User: The surface this nanobody covers is mostly helical, with hydrophobic side chains set among acidic ones. It belongs to 6-carboxy-5,6,7,8-tetrahydropterin synthase from Caldilineae.

Target: MYTLAIRRSFIAQRLPAAGGREGGLRSHHYLAEFMLEGEGLDSNGYLVDFEDLGVQVEAVIDAFRDQTLDEIDAFAGLHPSIELFSRILCQRLDDLLYAPNVAAISIKLWEDEQAWAAYDLERA

Starting nanobody: EVQLVESGGGLVQTGDSLRLSCAASGSLSSRAFWAWFRQAPGKQRELVARVYLADNIKYADFAKVRFTISRDTAKQTVYLQMSSLRPEDTAVYYCAVLTSDGSYWGQGTQVTVSS

Structure prediction before any mutation:
């Protein structure tokens, strides 16, 4: 298995969790690390073109950058925890990524220096 | 909430040109990621071209010389100009757009190129 990873950071806003302390919207600095795995390389020796992957990851993140996550329908009215957000981000990359050599996509999503969640997806 | 409608497909002869259109209903960011895919009978869906922002365009190798993707942000519409069509270009062509709420796909438009 070949592995390739790419990281992007971005800011988005969310409300505090239900039952938590009262407060308004807060900005969160996320670090997203996408990891792609596969067994084959293309004719140029790439699992996936890294510049093209960068564009697609940026497009996924751009949909959330500077948004209020609580207002995004994909969260289905749930608190936008890093567990749920990691799944959504991973699925968004998988939705339109054309990379026939990639068999699996995973993400690690950090909301601060200490805490992260992960989501793993096998491609059909 | 976003719905995509492709148009412009049809039956043409080898060497002909076609222009496909894909119009979005509902509001999209001017920063939306758009793509054209195609699927021939018995084959997997494959990327034809994609555009992100004004100038970030990529083509599949088979499309690089003969096809041009473009967009009209004001009309929320993406186009695929196909030239020098060949029988192997026969497929259902789909447009897609990426949003925070998911990816949206059109119903597809059939392109058939006779020899």
């Amino acid at each position: 298995m070949y592995t390739l990873a790419i990281r992007r950071s971005f800011i988005a806003q969310r409300l505090p969790a239900a039952g938590g302390r009262e407060g308004g919207l807060r900005s969160h600095h996320y670090l997203a690390e996408f990891m792609l795995e596969g067994e084959g390389l293309d004719s140029n020796g790439y699992l996936v073109d890294f510049e093209d992957l960068g564009v697609q990851v940026e497009a996924v993140i751009d949909a959330f950058r500077d948004q209020t996550l609580d207002e995004i329908d994909a969260f289905a009215g749930l608190h936008p925890s890093i567990e749920l957000f990691s799944r959504i981000l991973c699925q968004r990359l998988d939705d339109l990524l054309y990379a026939p050599n990639v068999a699996a996509i995973s993400i690690k999503l950090w909301e601060d220096e200490q805490a992260w969640a992960a989501y793993d997806l096998e491609r059909a | 909430e976003v719905q995509l409608v492709e148009s412009g497909g049809g039956l043409v002869q080898t060497g002909d040109s076609l222009r496909l259109s894909c119009a979005a209903s509902g509001s999209l960011s001017s920063r939306a990621f758009w793509a054209w895919f195609r699927q021939a009978p018995g084959k997997q869906r494959e990327l034809v071209a994609r555009v992100y922002l004004a100038d970030n365009i990529k083509y599949a190798d088979f499309a690089k010389v003969r096809f041009t993707i473009s967009r009209d942000t004001a009309k929320q519409t993406v186009y695929l100009q196909m030239s020098s069509l060949r029988p192997e270009d026969t497929a259902v062509y789909y447009c897609a757009v990426l949003t925070s709420d998911g990816s949206y796909w059109g119903q597809g438009t059939q392109v058939t190129v006779s020899s």

Model: Every structure and binding effect discussed here is computed, not measured. Numbering runs sequentially along each chain, without an antibody scheme.

User: What does the nanobody change D101Y do?

Model: Asp101 in CDR3 hydrogen-bonds to the backbone of target Asp73 and Ala74, despite Asp73's like charge, and its own backbone bonds to target Arg92. Predicted binding is sharply reduced. The variant has no reliable placement, which suggests that Asp101 helps anchor the loop.

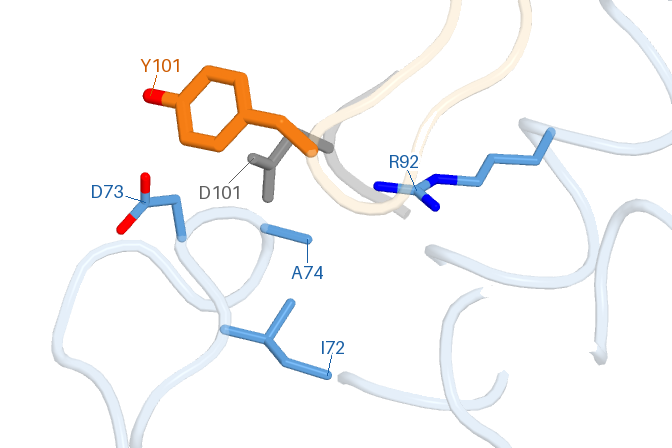
D101Y beside target Asp73, Ala74 and Arg92, with the old side chain gray, the new one orange and target residues blue. The close-ups each come from a single predicted structure, whose polar contacts are dashed; the discussion ignores those that don't recur across predictions.

User: What about F33L with Y52N?

Model: Phe33 in CDR1 touches target Gln56, Ala59 and Leu96. Tyr52 in CDR2 lies across target Val55, Glu58, Ala59 and Asp62, hydrogen-bonding to the last. The pair is expected to hurt badly, and no dependable complex emerges. Losing both rings may uncover too much helix, though their effects cannot be separated.

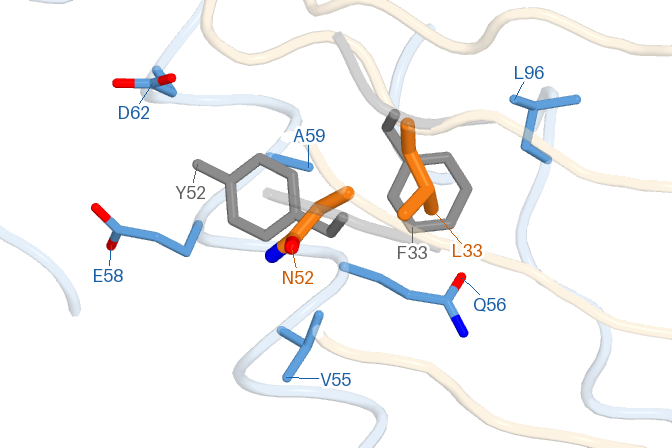
F33L and Y52N overlaid on the earlier pose, near target Val55, Ala59, Asp62 and Leu96.

User: And K58Y?

Model: Lys58 in CDR2 forms a salt bridge with target Asp52. This variant is expected to be a much weaker binder. Its position is uncertain, but a neutral ring presumably cannot replace the charge pairing.

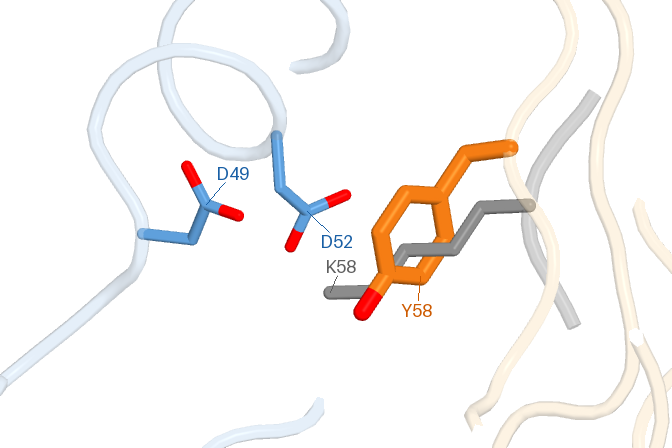
K58Y near target Asp49 and Asp52.

User: How does S100A fare?

Model: Ser100 in CDR3 sits against target Ala63, Phe64 and Ile72, with a backbone hydrogen bond to Arg92. Predicted binding is improved, making this the current lead. Alanine keeps those contacts, although binder Asp101 loses its bond to Arg92. The hydrophobic patch probably prefers a small side chain with no hydroxyl to strip of water.

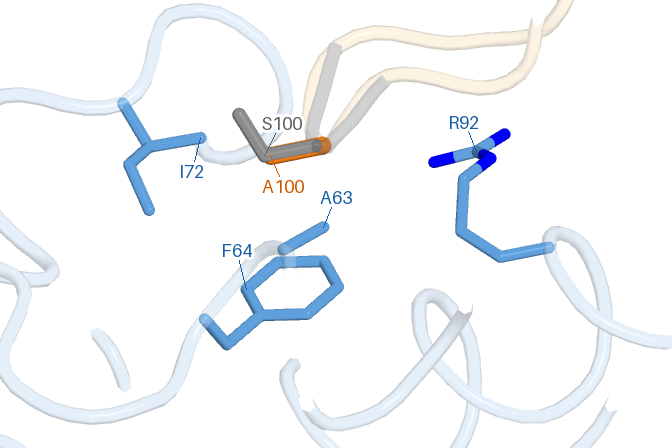
S100A among target Ala63, Phe64, Ile72 and Arg92.

User: With Ala100 carried forward, what does L98K do?

Model: Leu98 in CDR3 contacts target Ala59, Val60 and Arg92. Lysine is expected to hurt greatly. No trustworthy pose results, perhaps because it puts a positive charge on a hydrophobic surface next to an arginine.

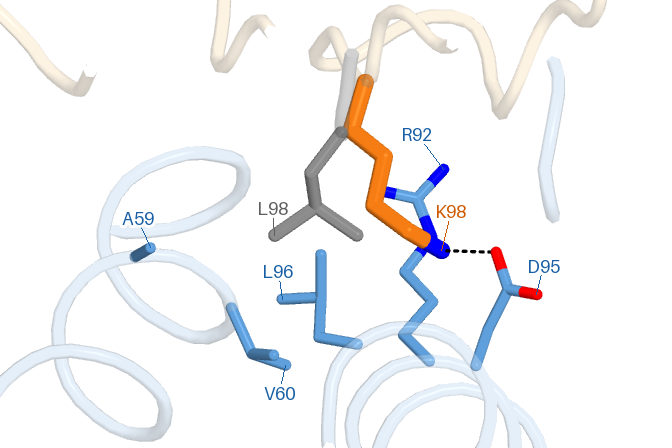
L98K near target Ala59, Val60, Arg92 and Leu96.

User: And L98W together with A100Y?

Model: Leu98 meets target Ala59, Val60 and Arg92, while Ala100 occupies the patch around target Phe64. Predicted binding is far below that of the current lead. The complex is not modelled reliably, and there may be too little room for both large rings.

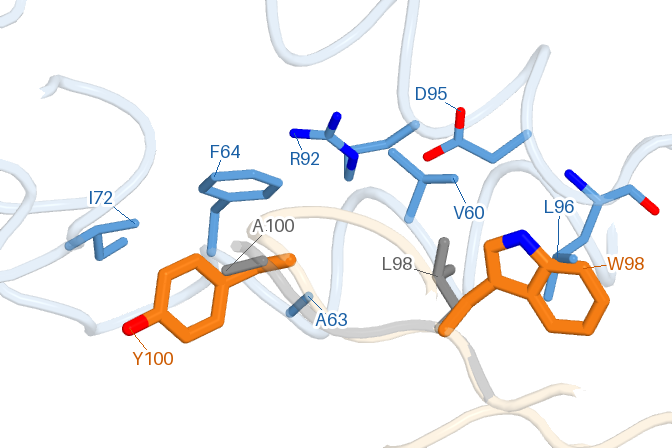
L98W and A100Y overlaid on the earlier pose, near target Val60, Phe64, Ile72 and Arg92.

User: What happens with V97L?

Model: Val97 in CDR3 only grazes target Leu96. The variant is expected to bind much more weakly. Leucine is just as peripheral. Binder Tyr52 loses target Val55 and binder Ser103 loses target Leu96, while binder Thr99 gains a backbone bond to target Arg92. The loop may shift, but the changed residue's own contacts do not explain so large a drop.

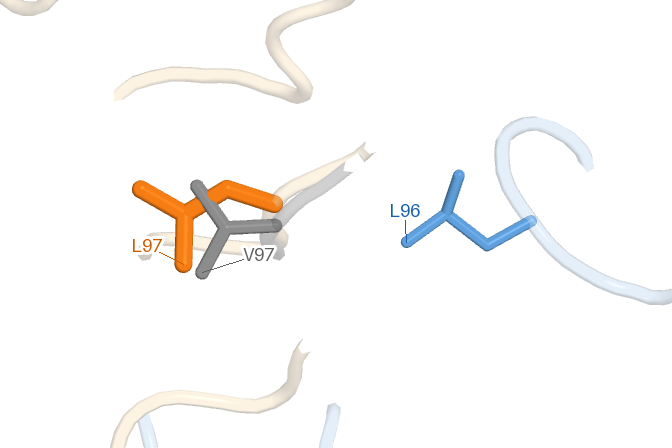
V97L beside target Leu96.

User: What about S103F?

Model: Ser103 in CDR3 rests against target Asp95 and Leu96. The change is expected to hurt. Phenylalanine touches both, but binder Phe33, Phe37 and Glu46 lose target Gln56, Leu96 and Tyr98, respectively. Its bulk may nudge the nanobody out of position.

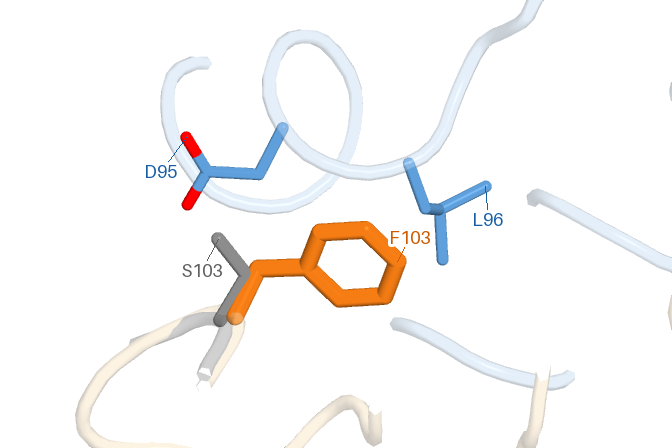
S103F beside target Asp95 and Leu96.

User: How about R31S with R50F?

Model: Arg31 in CDR1 makes a salt bridge to target Asp62, near the like-charged Arg65. Arg50 in CDR2 makes one to target Asp52 and touches Val55. Predicted binding is greatly reduced. Serine scarcely reaches Asp62, phenylalanine retains only Val55, and other contacts rearrange. The lost salt bridges are the likely cause, though neither change is tested alone.

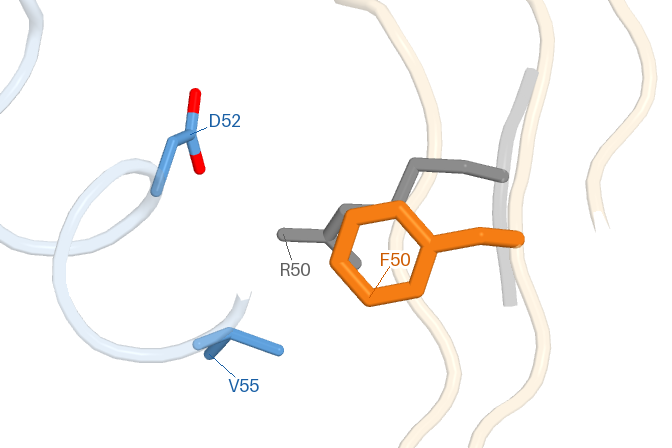
R50F near target Asp52 and Val55.

User: What do F33M and S103T do together?

Model: Phe33 contacts target Gln56, Ala59 and Leu96, and Ser103 contacts target Asp95 and Leu96. This variant is expected to be a stronger binder and becomes the current lead. Met33 keeps Ala59 and Leu96, while Thr103 keeps both neighbours and adds a hydrogen bond to Asp95.

Nearby, binder Arg50 trades target Val55 for Gln56, and binder Leu98 trades target Ala59 for Leu96. Binder Thr99 gains a backbone bond to target Arg92, and binder Ala96 loses target Leu96. Flexible methionine and branched threonine may fit better around Leu96, but the credit belongs to the pair.

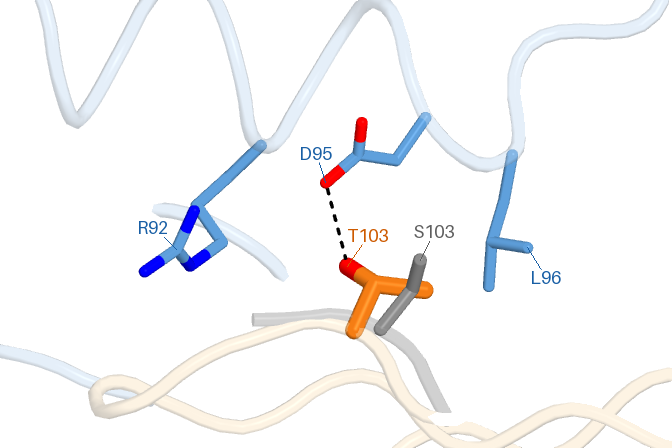
S103T near target Arg92, Asp95 and Leu96.

User: Keeping those changes, what about R31K with A100M?

Model: Arg31 pairs with target Asp62, and Ala100 touches target Ala63, Phe64 and Ile72. Predicted binding is reduced. Lysine preserves the salt bridge, and methionine keeps the patch and also reaches target Gln67. However, binder Tyr52 no longer rests against Asp62, so either change may disturb the fit along that helix.

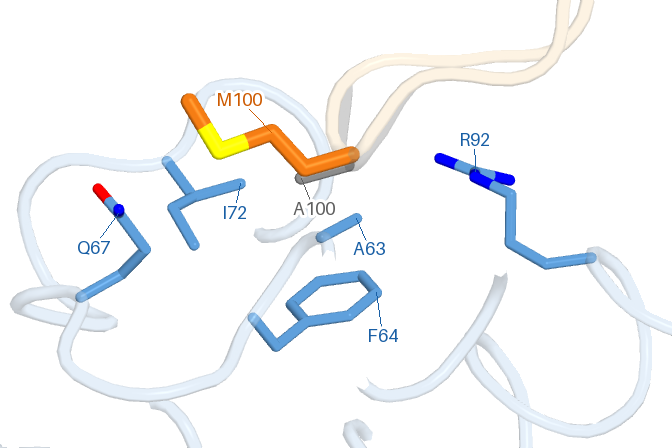
A100M among target Ala63, Phe64, Gln67 and Ile72.

User: And N56E?

Model: Asn56 in CDR2 touches target Val55. Predicted binding is essentially unchanged, so the current lead stays. Glutamate makes the same contact, which suggests that this spot tolerates a charge.

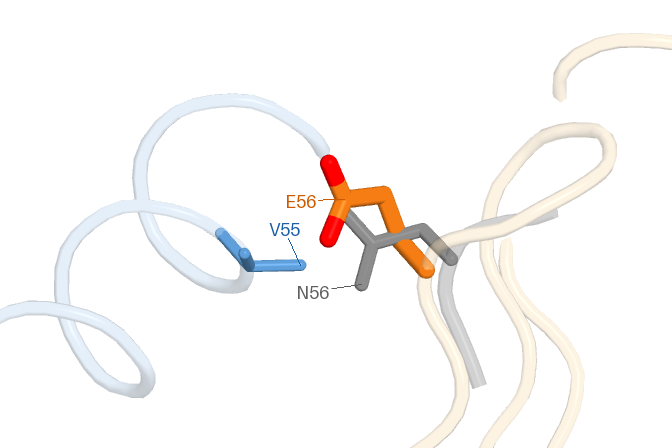
N56E beside target Val55.

User: What comes of Y52G with T99F?

Model: Tyr52 spans the target helix from Val55 to Asp62, and the backbone of Thr99 in CDR3 bonds to target Arg92. These changes are expected to hurt severely, leaving no credible pose. Glycine removes the whole ring, a plausible cause, though Phe99 may contribute.

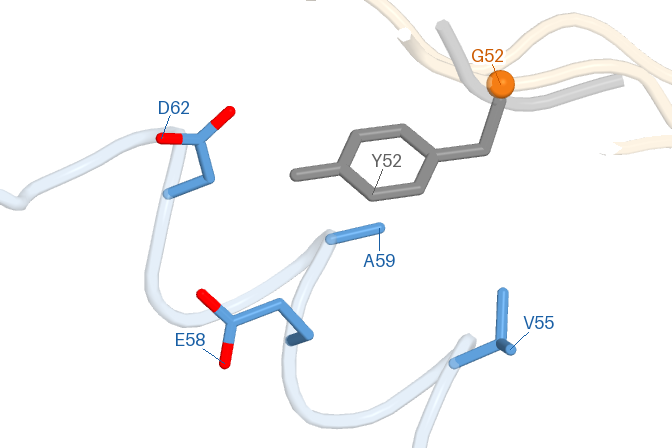
Y52G overlaid on the earlier pose, near target Val55, Glu58, Ala59 and Asp62.

User: What about Y52K alone?

Model: Tyr52 covers that same stretch and hydrogen-bonds to target Asp62. A much weaker binder is expected. Lysine touches target Ala59 and forms a salt bridge with Asp62, but gives up Val55 and Glu58. A charge pair apparently cannot make up for the ring's broad coverage.

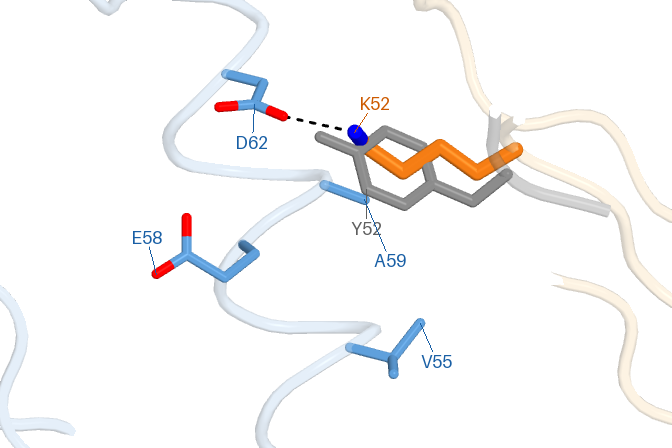
Y52K near target Val55, Glu58, Ala59 and Asp62.

User: How does M33D with R50H fare?

Model: Met33 lies against target Ala59 and Leu96, while Arg50 forms a salt bridge with target Asp52 and touches Gln56. Together the changes are expected to hurt a great deal, and the nanobody cannot be placed with any certainty. Aspartate would bring a charge to a hydrophobic spot, and the shorter, mostly neutral histidine probably gives up the salt bridge. Either could account for the drop.

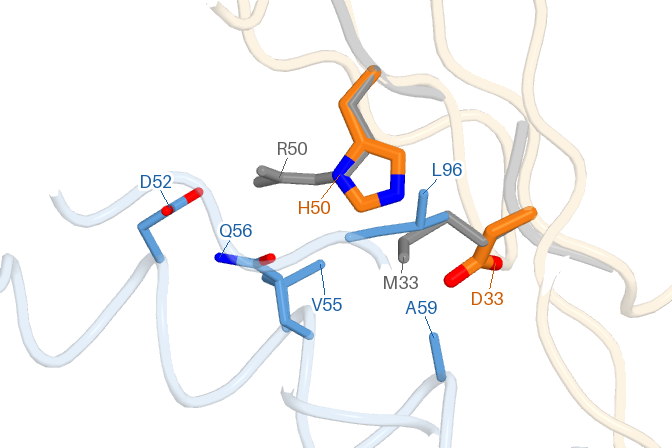
M33D and R50H overlaid on the earlier pose, near target Asp52, Gln56, Ala59 and Leu96.

User: And Y52L with G102D?

Model: Tyr52 lies along target Val55, Glu58, Ala59 and Asp62, while Gly102 in CDR3 just brushes target Arg92. Predicted binding is steeply reduced. Leucine reaches only Ala59 and aspartate hardly engages Arg92, although binder Arg31 gains a bond to Asp62's backbone. Lost helix coverage again fits, but replacing glycine could also strain the loop.

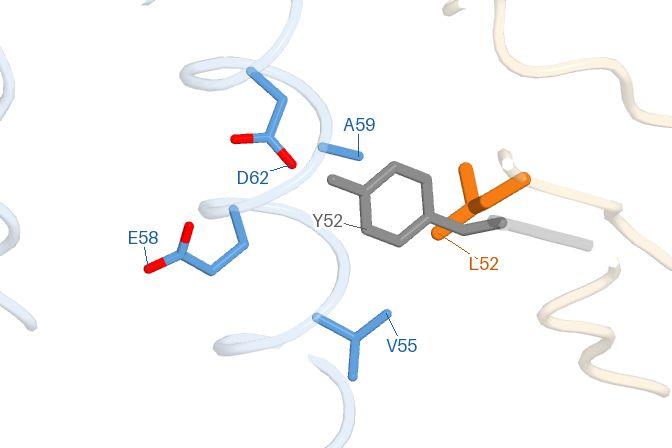
Y52L near target Val55, Glu58, Ala59 and Asp62.

User: Which design comes out best?

Model: The current lead, carrying F33M, S100A and S103T, is expected to be a far stronger binder than the starting nanobody, and its interface is modelled with confidence.

Final nanobody: EVQLVESGGGLVQTGDSLRLSCAASGSLSSRAMWAWFRQAPGKQRELVARVYLADNIKYADFAKVRFTISRDTAKQTVYLQMSSLRPEDTAVYYCAVLTADGTYWGQGTQVTVSS

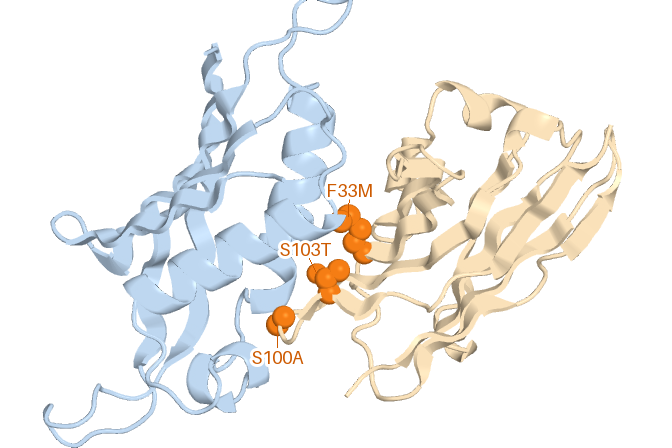
The whole final complex, with the target pale blue, the binder pale orange and the side chains changed by F33M, S100A and S103T as orange spheres.

User: What does this target want from a binder?

Model: The predictions favor modest hydrophobic side chains at the centre: binder Met33 and Leu98 against target Ala59, Val60 and Leu96, and a small Ala100 on the patch of target Ala63, Phe64 and Ile72. Binder Thr103, favored together with Met33, hydrogen-bonds to target Asp95, while framework residues cover target Leu96 and Tyr98.

Around that centre, they favor the broad ring of binder Tyr52 along the helix, binder Asp101 against the backbone of target Asp73, and positive charges facing the acids: binder Arg31 at target Asp62, and binder Arg50 and Lys58 at target Asp52. Binder position 56 accepts either asparagine or glutamate.

With the caveat that many changes come in pairs, the predictions argue against charges at binder positions 33 and 98, extra bulk at 97, 98 and 100, a ring at 101 or 103, and giving up Tyr52 or those positive charges.